# Swapping side chains on a minibinder for alkyltransferase-like protein 1

The target was a bacterial alkyltransferase-like protein 1.

Target sequence: MSVYNTIYEIVYQVPWGKVATYGQIAELANLGQKARLVGYALYKIPLETTEIPWHRVINAKGEISHSIWRKGTDYLQRSRLESEGIQFNSQGKINLSEYLWKPPV

Starting binder sequence: QRLTEEEIDDLVEAIEYHLERNDYDEVMEILEAIGISPEVAKAAIVLFARGGGARDVIELFAENRDDPPEFQRLLEEIIEQQ

Folding the sequences together gives this model.
Amino acid sequence: MSVYNTIYEIVYQVPWGKVATYGQIAELANLGQKARLVGYALYKIPLETTEIPWHRVINAKGEISHSIWRKGTDYLQRSRLESEGIQFNSQGKINLSEYLWKPPV
Amino acid sequence: QRLTEEEIDDLVEAIEYHLERNDYDEVMEILEAIGISPEVAKAAIVLFARGGGARDVIELFAENRDDPPEFQRLLEEIIEQQ
Repeated sequence: MSVYNTIYEIVYQVPWGKVATYGQIAELANLGQKARLVGYALYKIPLETTEIPWHRVINAKGEISHSIWRKGTDYLQRSRLESEGIQFNSQGKINLSEYLWKPPV
Repeated sequence: QRLTEEEIDDLVEAIEYHLERNDYDEVMEILEAIGISPEVAKAAIVLFARGGGARDVIELFAENRDDPPEFQRLLEEIIEQQ
């Protein structure tokens, strides 16, 4: 199984109304601290697809990433998260204590 | 426009992951994704195959982002001097 398919299977499990961080996904995929590779993997997903919830992956600060792989998609990602009931504060941050996905151990 | 240090890090990590695995087809795809022409991307692959570093190539790209022919010329000069 390719590294990308491993990442996609993990991201697929992030529930509606929850988020994961790039570092969390990297750890679950046995990529150690290669969180930036996760960002590239999600970039490869066509924007129109709804099967893999790439929009549910954010940075460890609770923000939509400013990564080169996310440029130009910020409004779409925020819109999709808001449609799921996720709230951003006035600084553009999501409260991770409320919304962070806690996968089974 | 200049790439930030974080944007350079994004590119370098993705490229290095695949270079370590000799997956030059994927490195080619990454370079094309940021707007490098196939001809220039092939030149970068030659440099990588000779042990050139991803960071050096990406920093050169970042410095010459507005001038693709200059990036190509500089890259080819480096290859010729190796």

Every structure and binding outcome described here was predicted by computation, not measured.

## Step 1: E6Y

The first swap put tyrosine in place of E6, in the binder's first helix, which made a backbone hydrogen bond to the target's R36. Computed binding fell sharply, and the model could no longer place the binder reliably. A backbone bond need not depend on the side chain, so the trouble probably lay in the ring's bulk or the loss of negative charge near the arginine.

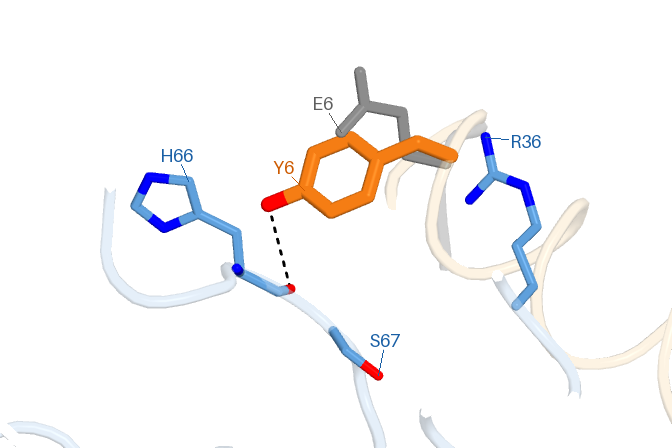
The binder's E6Y swap beside target R36, H66 and S67, with the old side chain gray, the new one orange and target residues blue. Here and below, any dashes link polar atoms that lie close in one sampled model; the discussion ignores those that don't recur across predictions.

## Step 2: I30W

In the binder's second helix, I30 rested against target Y40. With tryptophan there, the design was far less likely to bind, by the model. No convincing complex emerged, suggesting that the large indole had no room against the tyrosine.

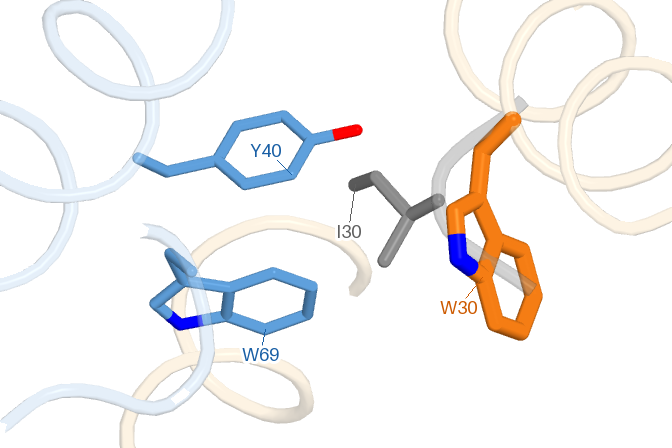
I30W in the binder, with target Y40 and W69.

## Step 3: I30V

The same isoleucine against target Y40 was next trimmed to valine. Computed binding went up, and this design became the parent sequence. V30 kept Y40 and also touched the target's W69, while binder E26 lost its contacts with target Y4 and Y40. Taken with the tryptophan result, this suggested that a compact hydrophobic group let the helix settle better against the aromatic rings.

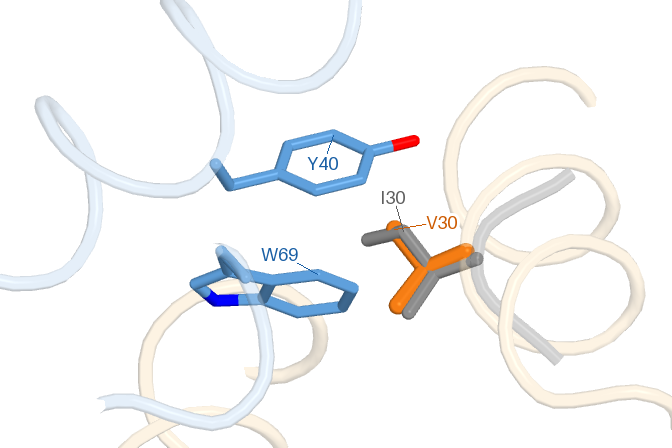
I30V in the binder, with target Y40 and W69.

## Step 4: E6D and V27I

This step shortened binder E6, whose backbone bonded to target R36, and enlarged V27, a second-helix residue with no consistent target contact. The pair made binding more likely, by the model, and both joined the parent sequence. D6 kept the backbone bond and added a salt bridge to R36, whereas I27 stayed off the interface. The shorter acid may have placed its charge better, but the gain could not be assigned to either swap alone.

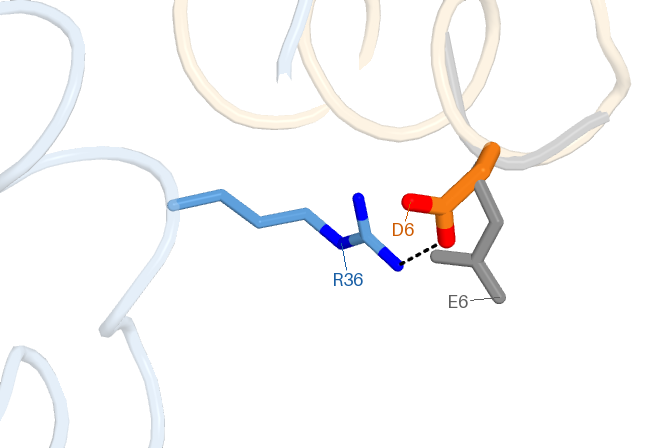
The binder's E6D swap next to target R36.

## Step 5: P68M

Methionine replaced P68, in the binder's fifth helix, which made no lasting contact with the target. Computed binding was essentially unchanged, and the parent sequence stayed as it was. M68 did not engage the target either, which probably explained the indifference.

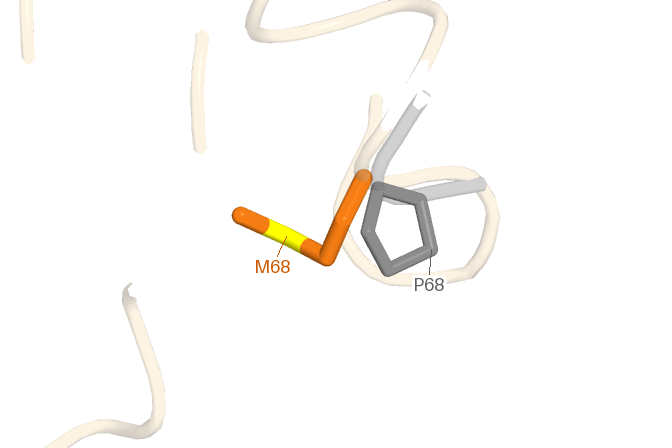
P68M in the binder, with no target residue near enough to draw.

## Step 6: I34E

Binder I34, in the second helix, lay against target W69 and was swapped for glutamate. By the model, binding became much less likely. The prediction gave no dependable arrangement of the two chains. A carboxylate is costly to strip of water, and it was presumably a poor substitute for hydrocarbon against the indole.

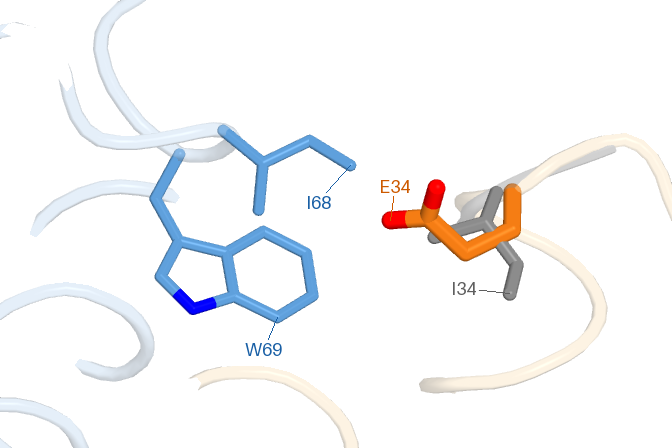
The binder's I34E variant laid onto the earlier design's pose, with target I68 and W69.

## Step 7: L11R

Arginine was tried at L11, a first-helix binder residue nestled against target I68 and W69. This brought a steep drop in computed binding. The binder shifted, and R11 lay against target Y40 and Y43, hydrogen bonding to the latter. Binder D6 lost its backbone bond to R36, and E7 let go of I68 and K71. The long, charged side chain apparently did not suit the hydrophobic patch, and its new partners did not compensate.

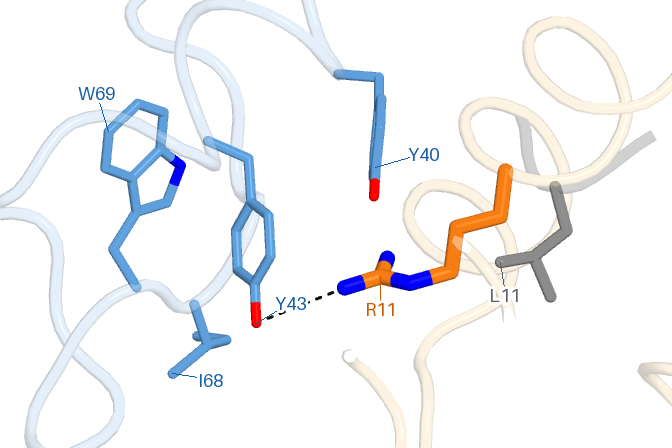
L11R in the binder, with target Y40, Y43, I68 and W69.

## Step 8: E7M

E7, in the binder's first helix, leaned on target I68 and formed a salt bridge with K71. Changing it to methionine left the design far less likely to bind, by the model. M7 met target Y43 and W69 in a displaced complex. Binder Q1 gained a bond to the W69 backbone and D10 settled against R36 and G39, but both D10 and L11 lost I68. The salt bridge may have helped hold the helix in register.

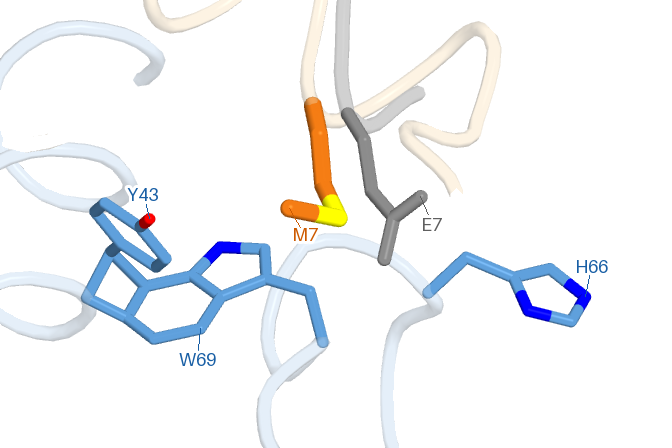
E7M with target Y43, H66 and W69, the old binder laid onto the new pose.

## Step 9: E7V

Valine was then tried at binder E7, the partner of target I68 and K71. Computed binding went down a long way. V7 touched target W69, and binder L11 and A33 picked up Y40 and Y43 respectively, but D10 and L11 again came away from I68. Since hydrophobic residues of different shapes had similar effects, the missing acid was the likely common cause.

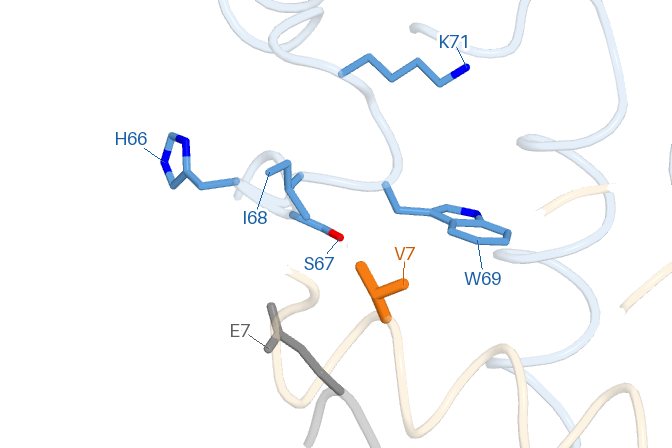
E7V in the binder, with target H66, S67, I68, W69 and K71.

## Step 10: Y17V

Further along the binder's first helix, Y17 spread across target V3, L31, K34 and L37. Swapping it for valine cut computed binding heavily. V17 reached only L37, and a new salt bridge from binder E20 to target K34 did not make up the difference. Valine was probably too small to cover this broad, mostly nonpolar surface.

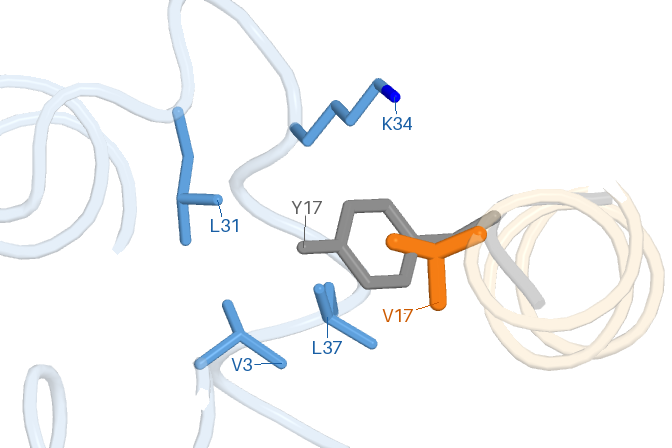
Y17V in the binder, with target V3, L31, K34 and L37.

## Step 11: Y17Q

Glutamine next replaced the binder tyrosine lying over target V3, L31, K34 and L37. The model judged this design much less likely to bind and found no trustworthy placement for it. Glutamine has more reach than valine, but neither offers a wide, flat face, which seemed to be what the patch needed.

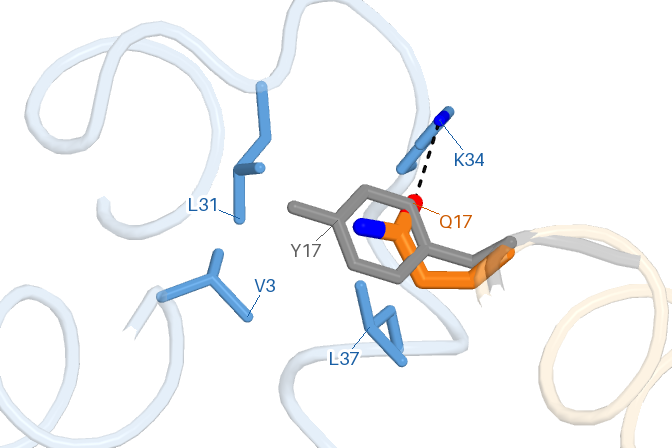
Y17Q in the binder, with target V3, L31, K34 and L37.

## Step 12: L11I

Binder L11, against target I68 and W69, was exchanged for its isomer isoleucine. Up went computed binding, and the swap entered the parent sequence. I11 had the same partners, so the contacts alone did not explain the gain. Unlike arginine, it kept the site hydrophobic, and its branching may have fitted more closely.

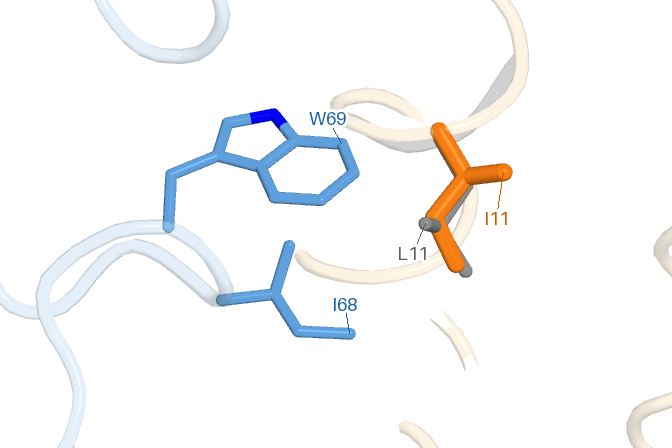
L11I in the binder, with target I68 and W69.

## Step 13: D23E

D23, in a binder loop with no regular target contact, was lengthened to glutamate. The result was more likely to bind, by the model, and became the parent sequence. E23 also stayed clear of the target, so the contacts offered no explanation.

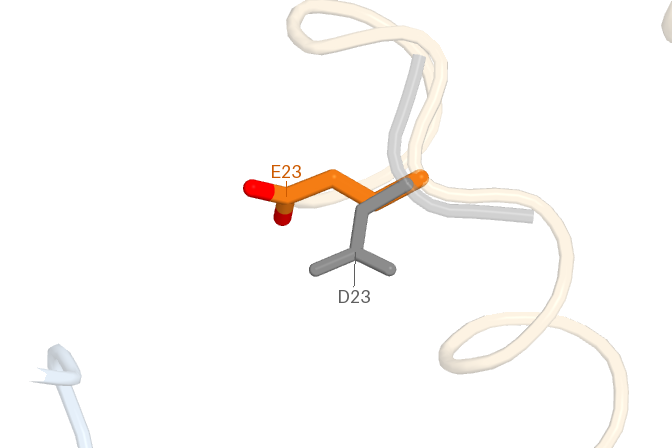
D23E in the binder, with no target residue close enough to show.

## Step 14: E13M

Methionine was tried at first-helix binder residue E13, which lay along target K34 and R36 and hydrogen bonded to the backbone of R36 and L37. Computed binding went down. M13 rested against all those residues but made no hydrogen bonds, while binder D10 lost touch with S67 and Y17 with L31. The carboxylate had probably been accepting bonds from backbone amides, a job methionine does poorly.

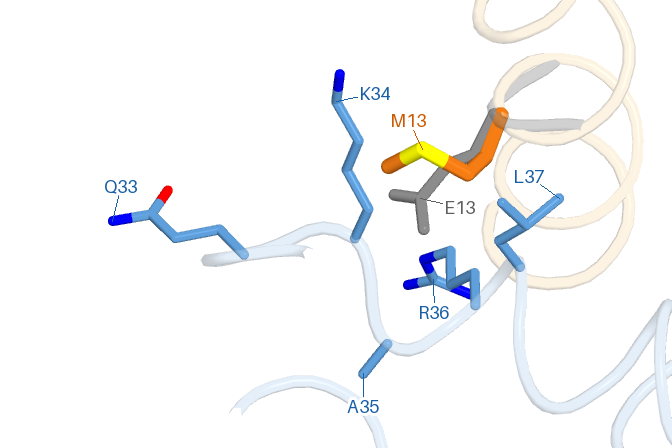
E13M in the binder, with target Q33, K34, A35, R36 and L37.

## Step 15: D6R

This swap reversed the charge of binder D6, which held target R36 through a backbone bond and a salt bridge. Binding became less likely, by the model. R6 only grazed target R36 and H66, although binder V30 regained a contact with W69 that had lapsed. Repulsion between the arginines was a plausible cause, and with the tyrosine result it pointed to a preference for an acid here.

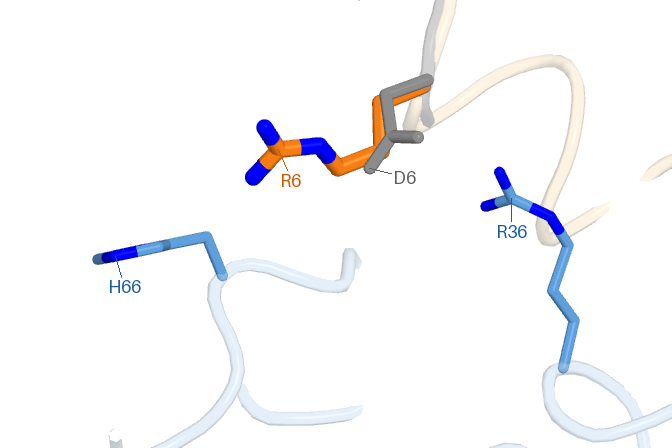
D6R in the binder, with target R36 and H66.

## Step 16: A14L

A14, in the binder's first helix, sat against target Y40 and was enlarged to leucine. A large fall in computed binding followed. L14 touched target L37 and W69 as well as Y40, but contacts around R36 rearranged: binder D10 and E13 gained interactions with it, while D6 lost its bonds and D9 its packing. The extra bulk probably kept the helix from seating as before.

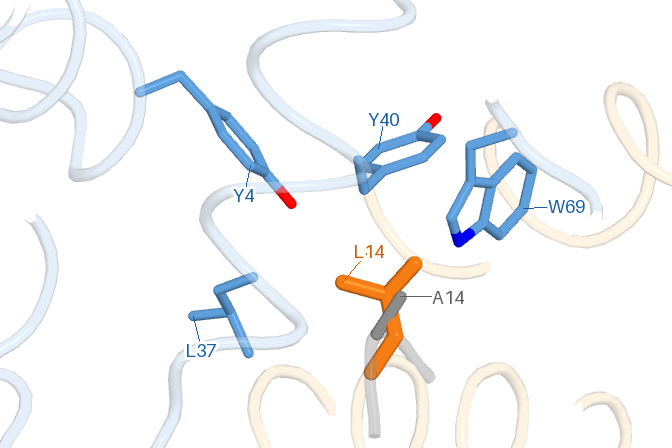
A14L in the binder, with target Y4, L37, Y40 and W69.

## Step 17: I8V and D67N

These swaps changed binder I8, in the first helix, and D67, in a loop, neither of which had a persistent target contact. The design was about as likely to bind as before, by the model, and neither swap was kept. V8 and N67 also remained off the interface, consistent with such conservative changes mattering little.

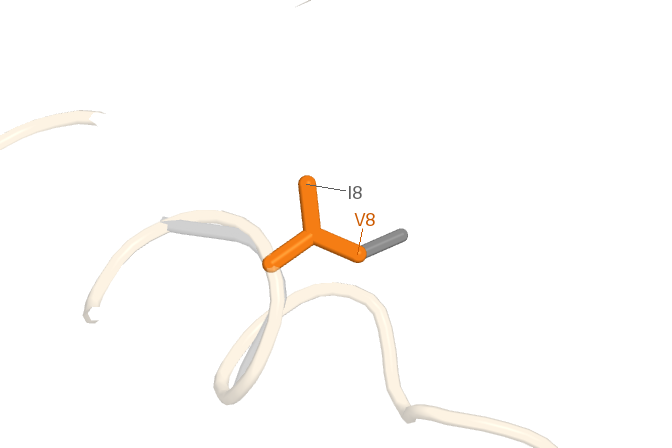
I8V in the binder, with no target residue within drawing range.

## Step 18: D10G

Glycine replaced binder D10, a first-helix residue that formed a salt bridge with target R36, lay against S67, I68 and W69, and hydrogen bonded to the I68 backbone. Computed binding dropped steeply. G10 merely brushed R36 and Y40, and the binder moved. I11 gained target Y40 and E13 gained L37, but D6 lost its backbone bond and E7 lost I68 and K71. The aspartate had probably tied R36 and the I68 region together, and glycine may also have loosened the helix.

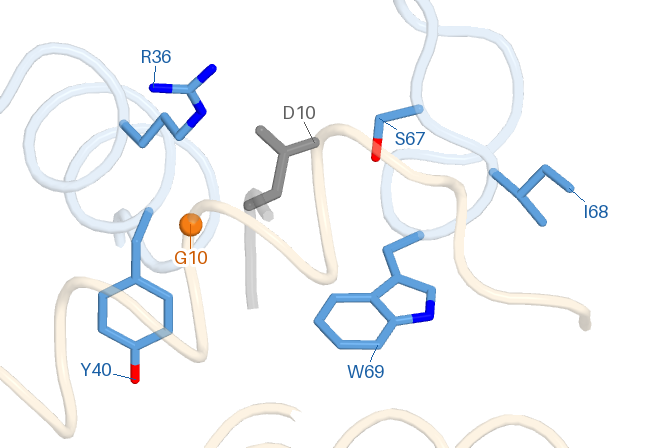
D10G in the binder, with target R36, Y40, S67, I68 and W69.

## Step 19: L3V

Binder L3, in the loop before the first helix, had only glancing contact with target I68. With valine there, the model made binding far less likely. The valine still just skimmed I68, yet the binder shifted. E7 traded its K71 salt bridge for contacts with W69 and the I68 backbone, and D10 gained packing against R36 but lost S67 and its bond to the I68 backbone. The residue's own contacts did not account for so large an effect.

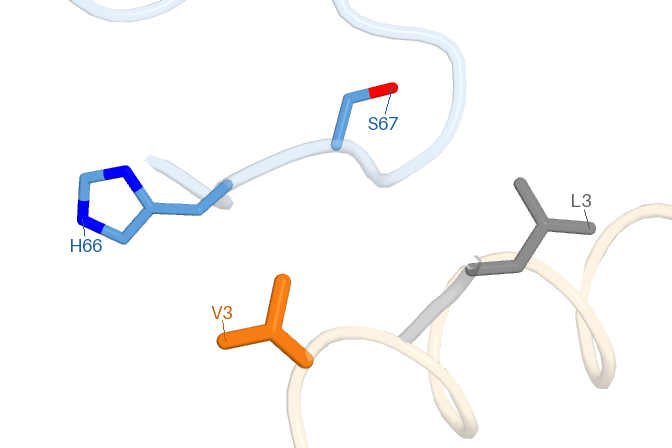
L3V with target H66 and S67, the old binder laid onto the new pose.

## The final design and what the target wanted

The best design was the parent sequence from step 13, carrying E6D, L11I, D23E, V27I and I30V. Its computed binding was far above that of the starting design, and its interface was predicted with confidence.

Final binder sequence: QRLTEDEIDDIVEAIEYHLERNEYDEIMEVLEAIGISPEVAKAAIVLFARGGGARDVIELFAENRDDPPEFQRLLEEIIEQQ

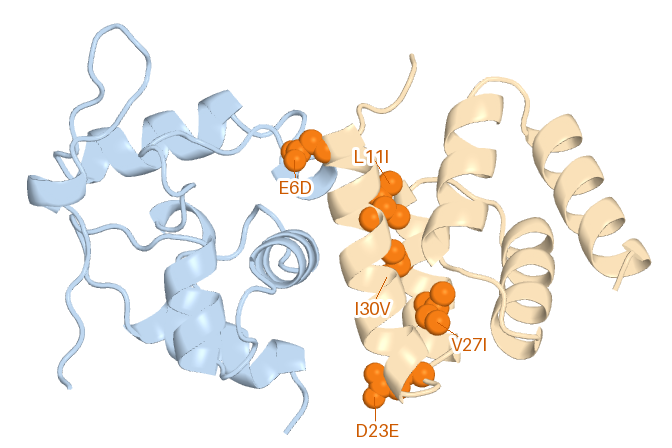
The whole final complex, with the target pale blue, the binder pale orange and side chains that differ from the start as orange spheres.

The predictions favored acids along the binder's first helix: D6 and D10 at target R36, E7 at K71, and E13 at the backbone of R36 and L37. Every swap that removed one of these acids lowered computed binding. Binder D9 and E29 also formed salt bridges, with target R36 and K44, but were never varied, nor were H18 and A33, which met Y4 and Y43.

Around target Y40, I68 and W69, the model preferred closely fitting hydrophobic residues: isoleucine at binder positions 11 and 34, alanine at 14 and valine at 30. It favored the broad ring of Y17 over target V3, L31, K34 and L37. It also preferred leucine to valine at binder position 3 and glutamate to aspartate at 23, for reasons the contacts did not reveal.

The changes to avoid, on these predictions, were charge at 11 or 34, bulk at 14 or 30, loss of the ring at 17, and trading the interface acids for hydrophobic contact, even where the new side chain touched more of the target.